Client: The target is a DUF2783 domain-containing protein from Phenylobacterium, and the site lies mostly on its helices. The binder is a nanobody.

Target sequence: MTMSLDQALLYFVDLRVQVRGNPAAREIVDHCLALLTAARTADAVTLRRLDAEVETLRRELETRLGKPRPLKVH

Starting nanobody: QVQLVETGGGLVQPGGSLRLSCTASGFTFSDSYMYWVRQAPGKGLEWLSGIGGRVGFKSYARSVKGRFTISRDNAKNTLYLQMNSLQPDDTAVYFCVKLSIDVELRRVSHYWGQGTQVTVSS

This is the structural model for those sequences.
């Protein structure tokens, strides 16, 4: 399943809140957010590599922690 | 106010080494995920390496794994990038970046240093 860049950023922001008691998971989420930000200005080859790495980490986190729930919008 | 200042760039011969430093102020450095990116002439940004503040999770792009080492000194509010086995393809402006997340607004933002030039040429 392919997400837009903005959808992916929101996914990881929501996940960051849900793992706030787990510093190791939180730092992996922060790593993913940094990669997604770099993807905004990356060339096509670099973008493809970043997307694949983020997807791998997303799957690893969901396997270990379960799928995140979106935060409610105020 | 968040400030990031990179130093340590310069001209080096192929195979050489440089150590970049990024001195940070205006935020709790020890809690912040920090990373390095570079931009070669005429190319987009390339993410290189990141490090967490509390546990210190480190990650590297495949292009630099084994040659570059990220580290931090929380007592000195300083982020480092040790670069070994430099090649002409490593020529770029190197930037230190702080990730910032506003959970309430569900927004990610970034603070950048001015960049430091690294030139690898014989």
């Amino acid at each position: 399943m392919t997400m837009s860049l903005d959808q992916a950023l929101l996914y990881f922001v929501d996940l960051r809140v849900q793992v706030r008691g787990n510093p190791a998971a939180r730092e992996i989420v922060d790593h993913c957010l940094a990669l997604l930000t770099a993807a905004r200005t990356a060339d096509a080859v670099t973008l493809r590599r970043l997307d694949a790495e983020v997807e791998t980490l997303r799957r690893e986190l969901e396997t270990r922690l379960g799928k995140p729930r979106p935060l409610k919008v105020h | 106010q968040v400030q990031l200042v990179e130093t340590g760039g310069g001209l080096v011969q192929p195979g050489g080494s440089l150590r970049l430093s990024c001195t940070a102020s205006g935020f709790t450095f020890s809690d912040s995920y920090m990373y390095w990116v570079r931009q070669a002439p005429g190319k987009g940004l390339e993410w290189l390496s990141g490090i967490g503040g509390r546990v210190g999770f480190k990650s590297y792009a495949r292009s630099v794994k084994g040659r570059f080492t990220i580290s931090r000194d929380n007592a000195k509010n300083t982020l480092y990038l040790q670069m070994n086995s430099l090649q002409p393809d490593d020529t770029a402006v190197y930037f230190c970046v702080k990730l910032s997340i506003d959970v309430e607004l569900r927004r990610v933002s970034h603070y950048w240093g001015q960049g430091t030039q690294v030139t690898v040429s014989s």

Consultant: Structures and binding effects here are computational predictions, with no experimental measurement behind them. Numbering runs sequentially along each chain, not by an antibody scheme. Each round is compared with the baseline, the best design so far.

Client: Does the variant with p.Tyr35Trp, p.Val108Tyr and p.His110Asn retain, exceed or fall short of the starting design's binding?

Consultant: It is predicted to fall far short, with no reliable pose. In the baseline, binder Tyr35 rests on target Ala34, binder Val108 grazes the site, and binder His110 hydrogen-bonds to target Thr37. The larger rings may crowd the helix, but the effects cannot be separated.

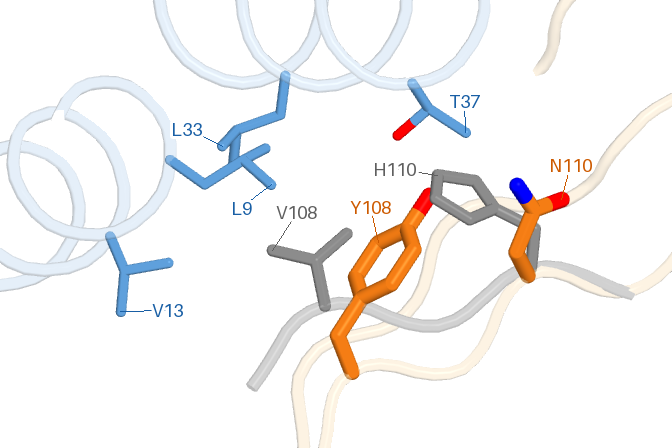
Substitutions p.Val108Tyr and p.His110Asn are overlaid on the baseline pose, with old side chains gray, new ones orange, and target Leu9, Val13, Leu33 and Thr37 blue. Here and below, any dashes link polar atoms that lie close in one sampled model; only those that persist from model to model count as bonds in the text.

Client: Do p.Tyr33Gly, p.Arg54Glu, p.Val55Pro and p.Arg106Tyr tend to improve or spoil binding?

Consultant: They are expected to spoil it badly, and no convincing complex forms. Binder Tyr33 normally covers target Asp30, His31 and Ala34, while binder Arg106 pairs with target Asp14. Both side chains go, and proline lacks the backbone NH that binder Val55 probably offers target Glu27.

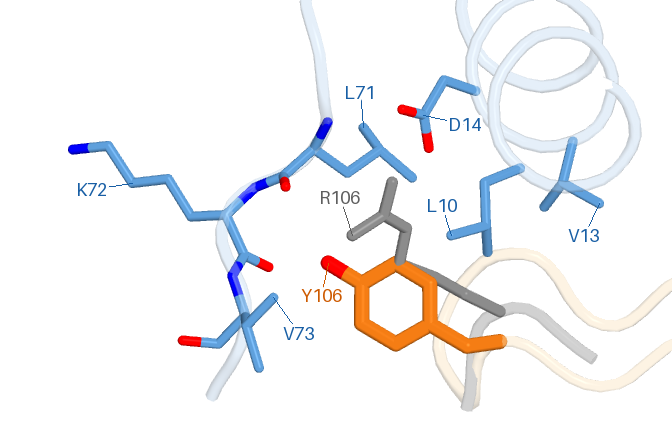
Substitution p.Arg106Tyr is overlaid on the baseline pose near target Leu10, Val13 and Asp14.

Client: Is the set p.Arg54Lys, p.Phe57Tyr, p.Ile101Val and p.His110Leu a gain or a loss?

Consultant: Seemingly a large predicted loss, with the placement uncertain. Leucine cannot reproduce the side-chain hydrogen bond from binder His110 to target Thr37. The other substitutions are conservative, facing target Glu27, His31 and Val13, and none of the four can be singled out.

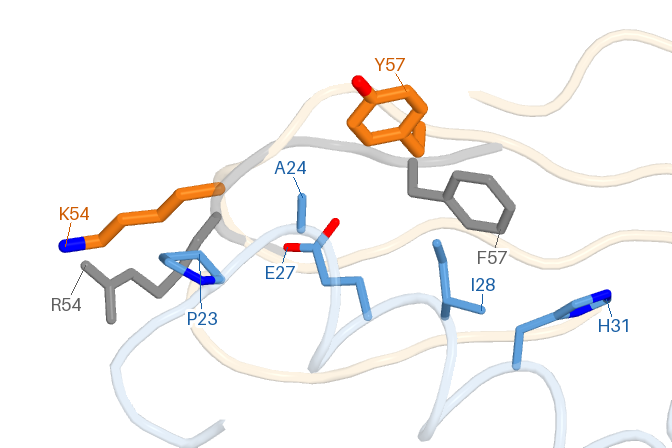
Substitutions p.Phe57Tyr and p.Arg54Lys are overlaid on the baseline pose near target Pro23, Glu27 and His31.

Client: Give a verdict on p.Tyr33Glu, p.Tyr35Leu, p.Gly52Leu and p.Arg106Glu: tighter, looser or the same?

Consultant: Much looser, as modelled, with no trustworthy pose. The new glutamates would face target Asp30 and Asp14, suggesting repulsion. The binder also loses a ring over target Ala34 and adds bulk beside target Glu27.

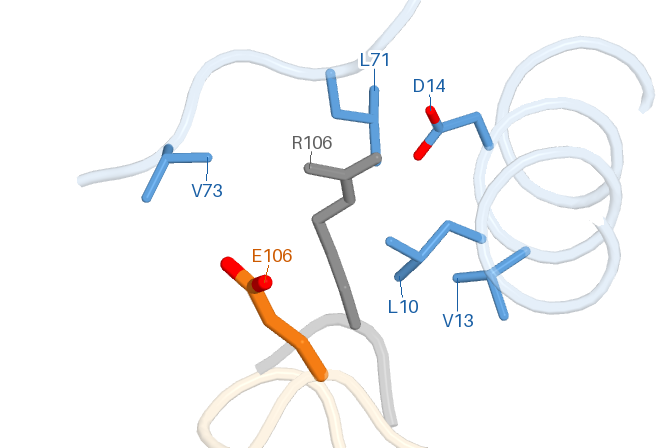
Substitution p.Arg106Glu is overlaid on the baseline pose beside target Leu10 and Asp14.

Client: Do p.Tyr35Val, p.Arg54Tyr and p.Leu99Arg match, exceed or fall short of the baseline?

Consultant: They fall far short in the prediction, and the new contacts are unresolved. Binder Leu99, in CDR3, sits against target Asp30 and Leu33. Arginine might pair with the acid but could be too long there, while valine at binder position 35 may not reach target Ala34.

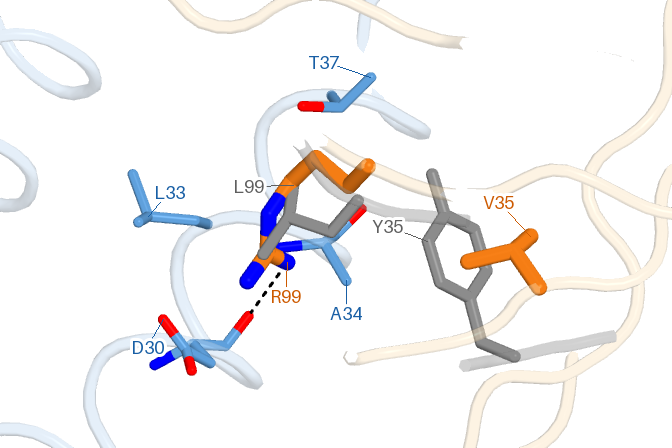
Substitutions p.Leu99Arg and p.Tyr35Val appear with target Asp30, Leu33 and Ala34.

Client: Would p.Gly52Arg, p.Leu99Tyr, p.Arg106Lys and p.His110Gly improve or spoil binding?

Consultant: They are predicted to spoil it greatly, leaving no dependable arrangement. Lysine keeps the charge facing target Asp14, but glycine removes the side chain that meets target Thr37, and binder positions 52 and 99 may lack room for larger residues.

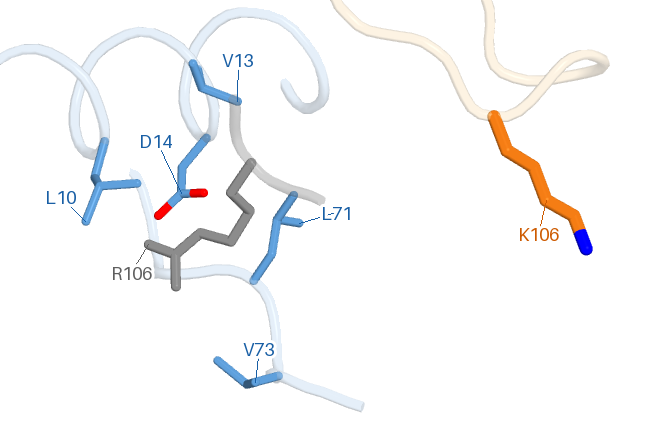
Substitution p.Arg106Lys is overlaid on the baseline pose near target Leu10, Val13 and Asp14.

Client: In your view, are p.Phe57Asp, p.Ile101Gln and p.Val108Asp a gain or a loss?

Consultant: A heavy computed loss, without a credible pose. Binder Phe57 lies against target Glu27, Ile28 and His31, and binder Ile101 against target Val13, Arg16 and Leu33. Polar replacements probably give up nonpolar packing, and aspartate could repel Glu27. The starting design remains the baseline.

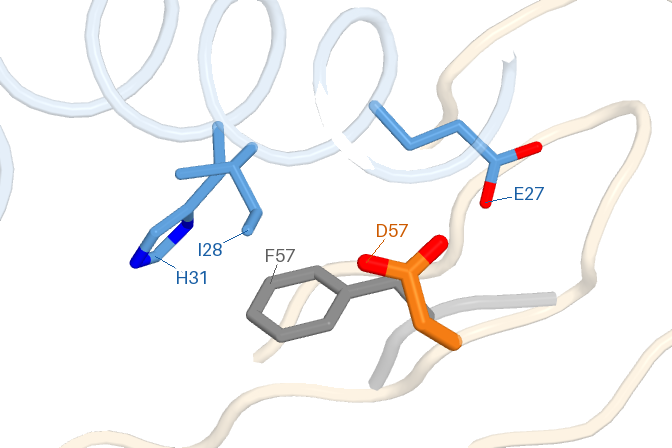
Substitution p.Phe57Asp is overlaid on the baseline pose beside target Glu27, Ile28 and His31.

Client: Tighter, looser or the same with p.Arg54Tyr, p.Val103Glu, p.Leu105Glu and p.His110Gln?

Consultant: Much tighter, by prediction, and all four enter the baseline. In CDR3, binder Glu103 keeps valine's contact with target Val17 and adds salt bridges to target Arg16 and Arg26. In CDR2, binder Tyr54 keeps the backbone hydrogen bond to target Glu27 and now also leans on that residue and Pro23.

Binder Gln110 preserves the bond to target Thr37, and binder Glu105 makes no lasting contact. Binder Phe57 trades packing on target Glu27 and His31 for Ala24. The new charge pairing and ring contact plausibly help, though neither is isolated.

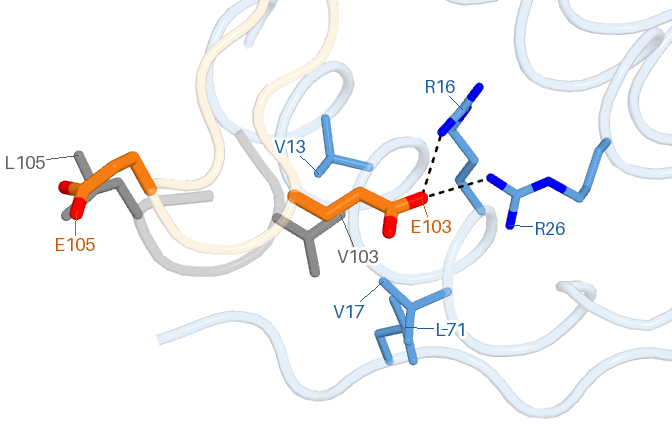
Substitutions p.Val103Glu and p.Leu105Glu appear with target Arg16, Val17 and Arg26.

Client: Does adding p.Gly56Lys, p.Ser59Met and p.Arg106Leu retain, exceed or fall short of that binding?

Consultant: It falls short, as computed. Binder Met59 touches target His31 and Leu57 but loses serine's hydrogen bond to the histidine. Binder Leu106 meets target Leu10 and Val13 but forfeits the Asp14 salt bridge. Binder Lys56 keeps its backbone bond to target Glu27. Extra nonpolar contact apparently does not repay the lost polar pairs.

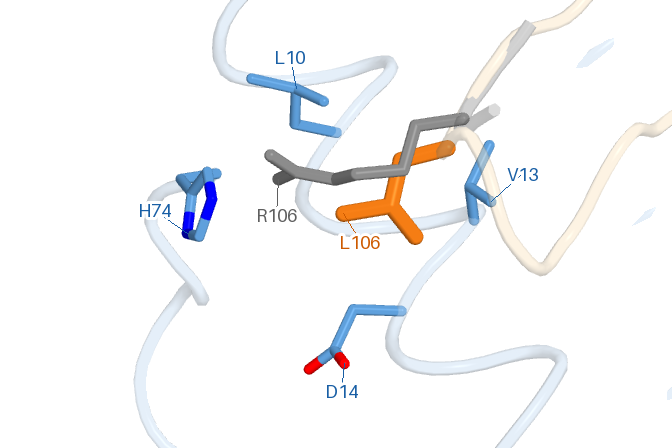
Substitution p.Arg106Leu appears with target Leu10, Val13 and Asp14.

Client: Do p.Tyr33Gly, p.Tyr35Asp, p.Glu103His and p.Arg106Lys tend to improve or spoil it?

Consultant: They spoil predicted binding severely, and no clear pose emerges. The binder loses both tyrosine rings around target Ala34, and histidine cannot supply the negative charge that suits target Arg16 and Arg26. Either change could contribute.

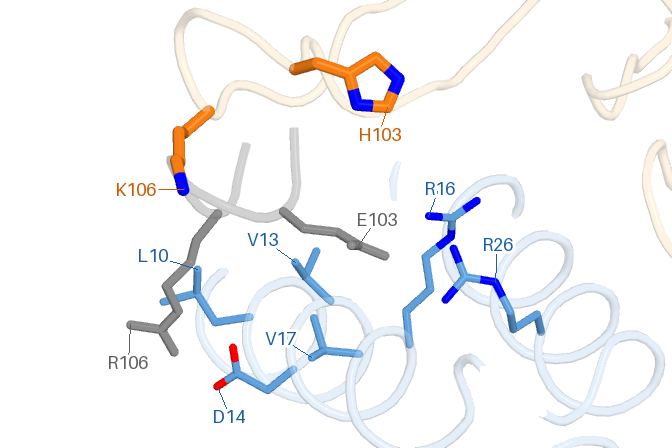
Substitutions p.Glu103His and p.Arg106Lys are overlaid on the baseline pose near target Asp14, Arg16 and Arg26.

Client: Is the variant with p.Ile51Met, p.Phe57Tyr and p.Ile101Val a gain or a loss?

Consultant: Seemingly a gain in predicted binding, and all three are carried forward. Where binder Phe57 rests on target Ala24 and Arg64, the tyrosine lies against target Glu27, Ile28 and His31, keeping the backbone bond to Glu27. The shorter binder Val101 holds target Val13 and Arg16 but lets go of Leu33. Binder Met51 has no stable target contact.

Elsewhere, binder Glu103 gains a salt bridge to target Arg20, although binder Arg62 nears the like-charged target Arg49. The reseated ring may help, but the credit is shared. Both p.Phe57Tyr and p.Ile101Val also appear in the third round, so a losing combination does not condemn each member.

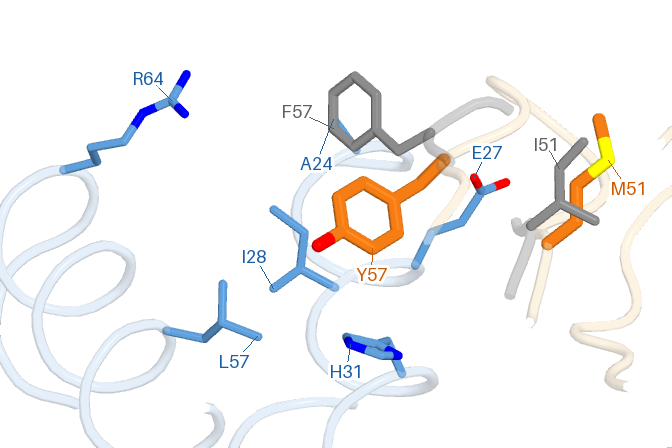
Substitutions p.Phe57Tyr and p.Ile51Met appear with target Glu27, Ile28, His31 and Arg64.

Client: Your verdict on p.Tyr54Ser, p.Arg107Thr and p.Gln110Ile: tighter, looser or the same?

Consultant: Looser, as modelled. Binder Ser54 keeps the backbone bond to target Glu27 but loses the ring's contact with Pro23. Binder Ile110 touches target Thr37 without hydrogen-bonding to it, and the bridge to target Arg20 disappears. Binder position 107 has no steady contact either way.

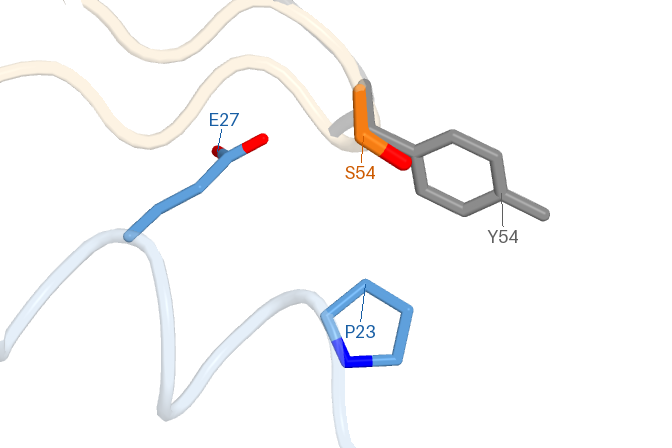
Substitution p.Tyr54Ser appears with target Pro23 and Glu27.

Client: Do p.Gly53His, p.Tyr57Trp and p.Ser59Lys match, exceed or fall short of the baseline?

Consultant: They are expected to fall short. Binder Trp57 keeps target Ile28 but leaves Glu27 and His31 for Leu57 and Glu60, perhaps because the bigger ring fits poorly. Binder Lys59 loses the hydrogen bond to target His31, and the binder's framework Trp47 also slips off that histidine.

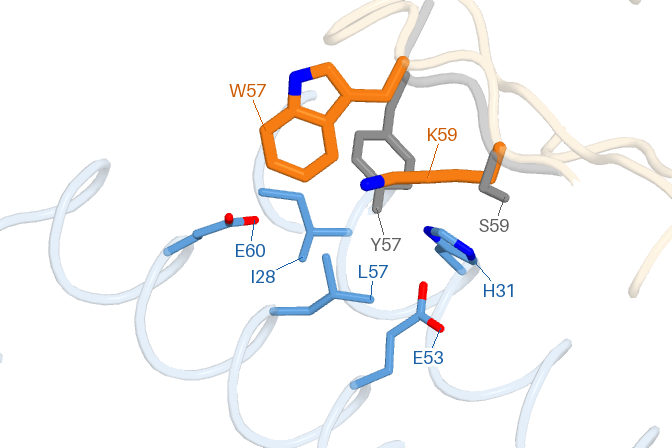
Substitutions p.Tyr57Trp and p.Ser59Lys appear near target Ile28, His31 and Glu60, with the baseline overlaid on the new pose.

Client: Would p.Leu99Asp, p.Glu103Arg and p.Arg106Ser improve or spoil binding?

Consultant: They spoil it greatly in the prediction. Binder Arg103 still touches target Val17, but the charge reversal removes the bridges to target Arg16 and Arg20. Binder Ser106 loses target Asp14, and binder Asp99 only skims the helix that leucine rests on. CDR3 appears to lose its charge match with the site.

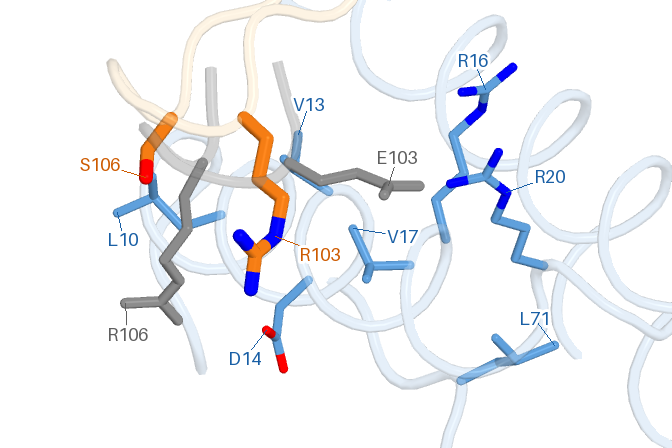
Substitutions p.Arg106Ser and p.Glu103Arg appear with target Asp14, Arg16 and Arg20.

Client: Are p.Tyr33Arg, p.Tyr54Arg, p.Glu103Gln and p.Val108Pro a gain or a loss?

Consultant: A large predicted loss, with no settled placement. The rings against target His31 and Pro23 go, and neutral glutamine cannot form salt bridges with the target arginines. Proline might also distort CDR3 where binder Val108 now contacts target Leu33.

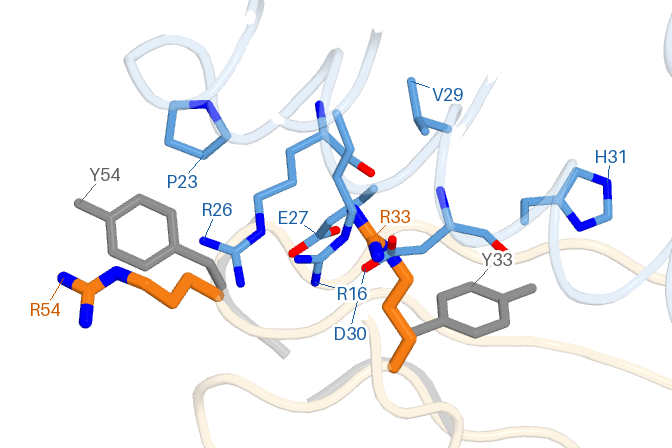
Substitutions p.Tyr33Arg and p.Tyr54Arg are overlaid on the baseline pose near target Pro23, Glu27, Asp30 and His31.

Client: Tighter, looser or the same for p.Tyr54Lys, p.Leu99Asp and p.Gln110Leu?

Consultant: Looser, by computation. Binder Lys54 loses target Pro23, and binder Leu110 loses the hydrogen bond to target Thr37. Binder Asp99 gives up leucine's packing but hydrogen-bonds to target Thr37 and the Ala34 backbone, and binder Tyr35 also bonds to that threonine. These new bonds seem insufficient, especially as the bridge to target Arg20 goes too.

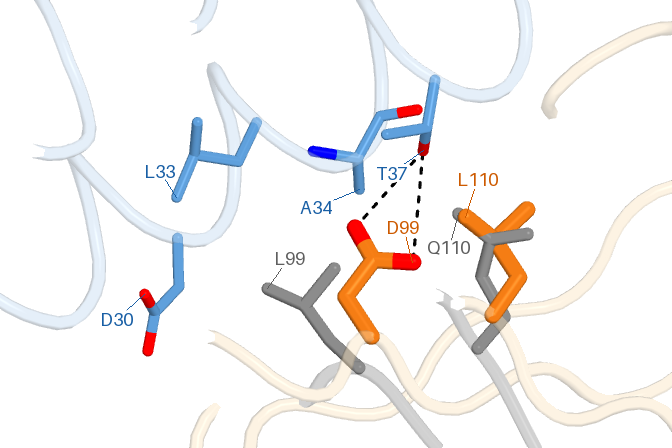
Substitutions p.Leu99Asp and p.Gln110Leu appear with target Leu33, Ala34 and Thr37.

Client: Do p.Tyr54Trp, p.Val55Tyr and p.Tyr57Asn retain, exceed or fall short of the baseline's binding?

Consultant: They are predicted to fall short. Binder Trp54 keeps tyrosine's contacts, and binder Tyr55 spreads from target Ala24 onto Pro23 and Glu27. However, binder Asn57 retains only its backbone bond, leaving target Ile28 and His31, and binder Tyr33 loses its hydrogen bond to that histidine. The missing ring at position 57 is a plausible cause.

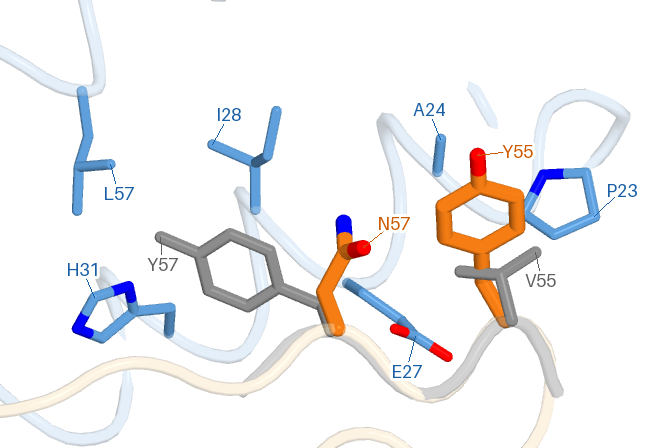
Substitutions p.Val55Tyr and p.Tyr57Asn appear with target Ala24, Glu27, Ile28 and His31.

Client: Do p.Val55Gly, p.Leu99Tyr and p.Glu103Val tend to improve or spoil binding?

Consultant: They are expected to spoil it badly, and the pose is unreliable. Glycine removes the side chain on target Ala24, valine cannot pair with target Arg16 and Arg20, and tyrosine may be too bulky beside target Asp30 and Leu33. The baseline stands.

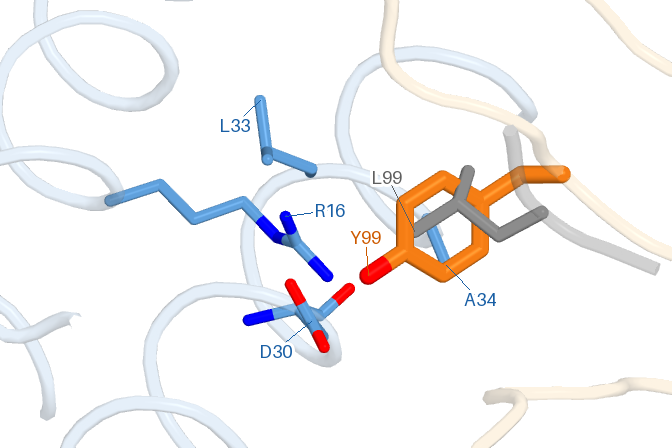
Substitution p.Leu99Tyr appears with target Arg16, Asp30, Leu33 and Ala34.

Client: Which design is best overall?

Consultant: The one from round eleven, carrying p.Ile51Met, p.Arg54Tyr, p.Phe57Tyr, p.Ile101Val, p.Val103Glu, p.Leu105Glu and p.His110Gln. Its predicted binding is far better than the start's, with moderate confidence in the modelled interface.

Final nanobody: QVQLVETGGGLVQPGGSLRLSCTASGFTFSDSYMYWVRQAPGKGLEWLSGMGGYVGYKSYARSVKGRFTISRDNAKNTLYLQMNSLQPDDTAVYFCVKLSVDEEERRVSQYWGQGTQVTVSS

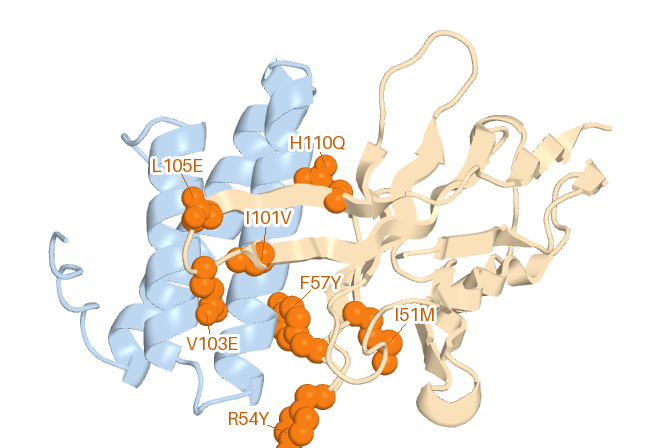
The whole final complex shows the target in pale blue and the binder in pale orange, with side chains that differ from the start as orange spheres.

Client: What does this target want from a binder?

Consultant: The predictions favor matched charges in CDR3: binder Glu103 facing target Arg16 and Arg20, and binder Arg106 facing target Asp14. Nearby, they favor aliphatic side chains at binder positions 99, 101 and 108 over target Val13 and Leu33, and a hydrogen-bonding residue such as Gln110 reaching target Thr37.

Around target His31 and Ala34, they favor the binder's aromatic Tyr33, Tyr35, Trp47 and Tyr57, with small, polar Ser59. The backbone of binder positions 53 to 57 holds target Glu27, while a ring at 54 covers target Pro23.

They argue against removing those rings, neutralizing or reversing the paired charges, putting bulk or charge at binder position 99, and trading hydrogen bonds at 59 or 110 for nonpolar contact. Because every substitution comes in a group, each of these preferences remains an inference.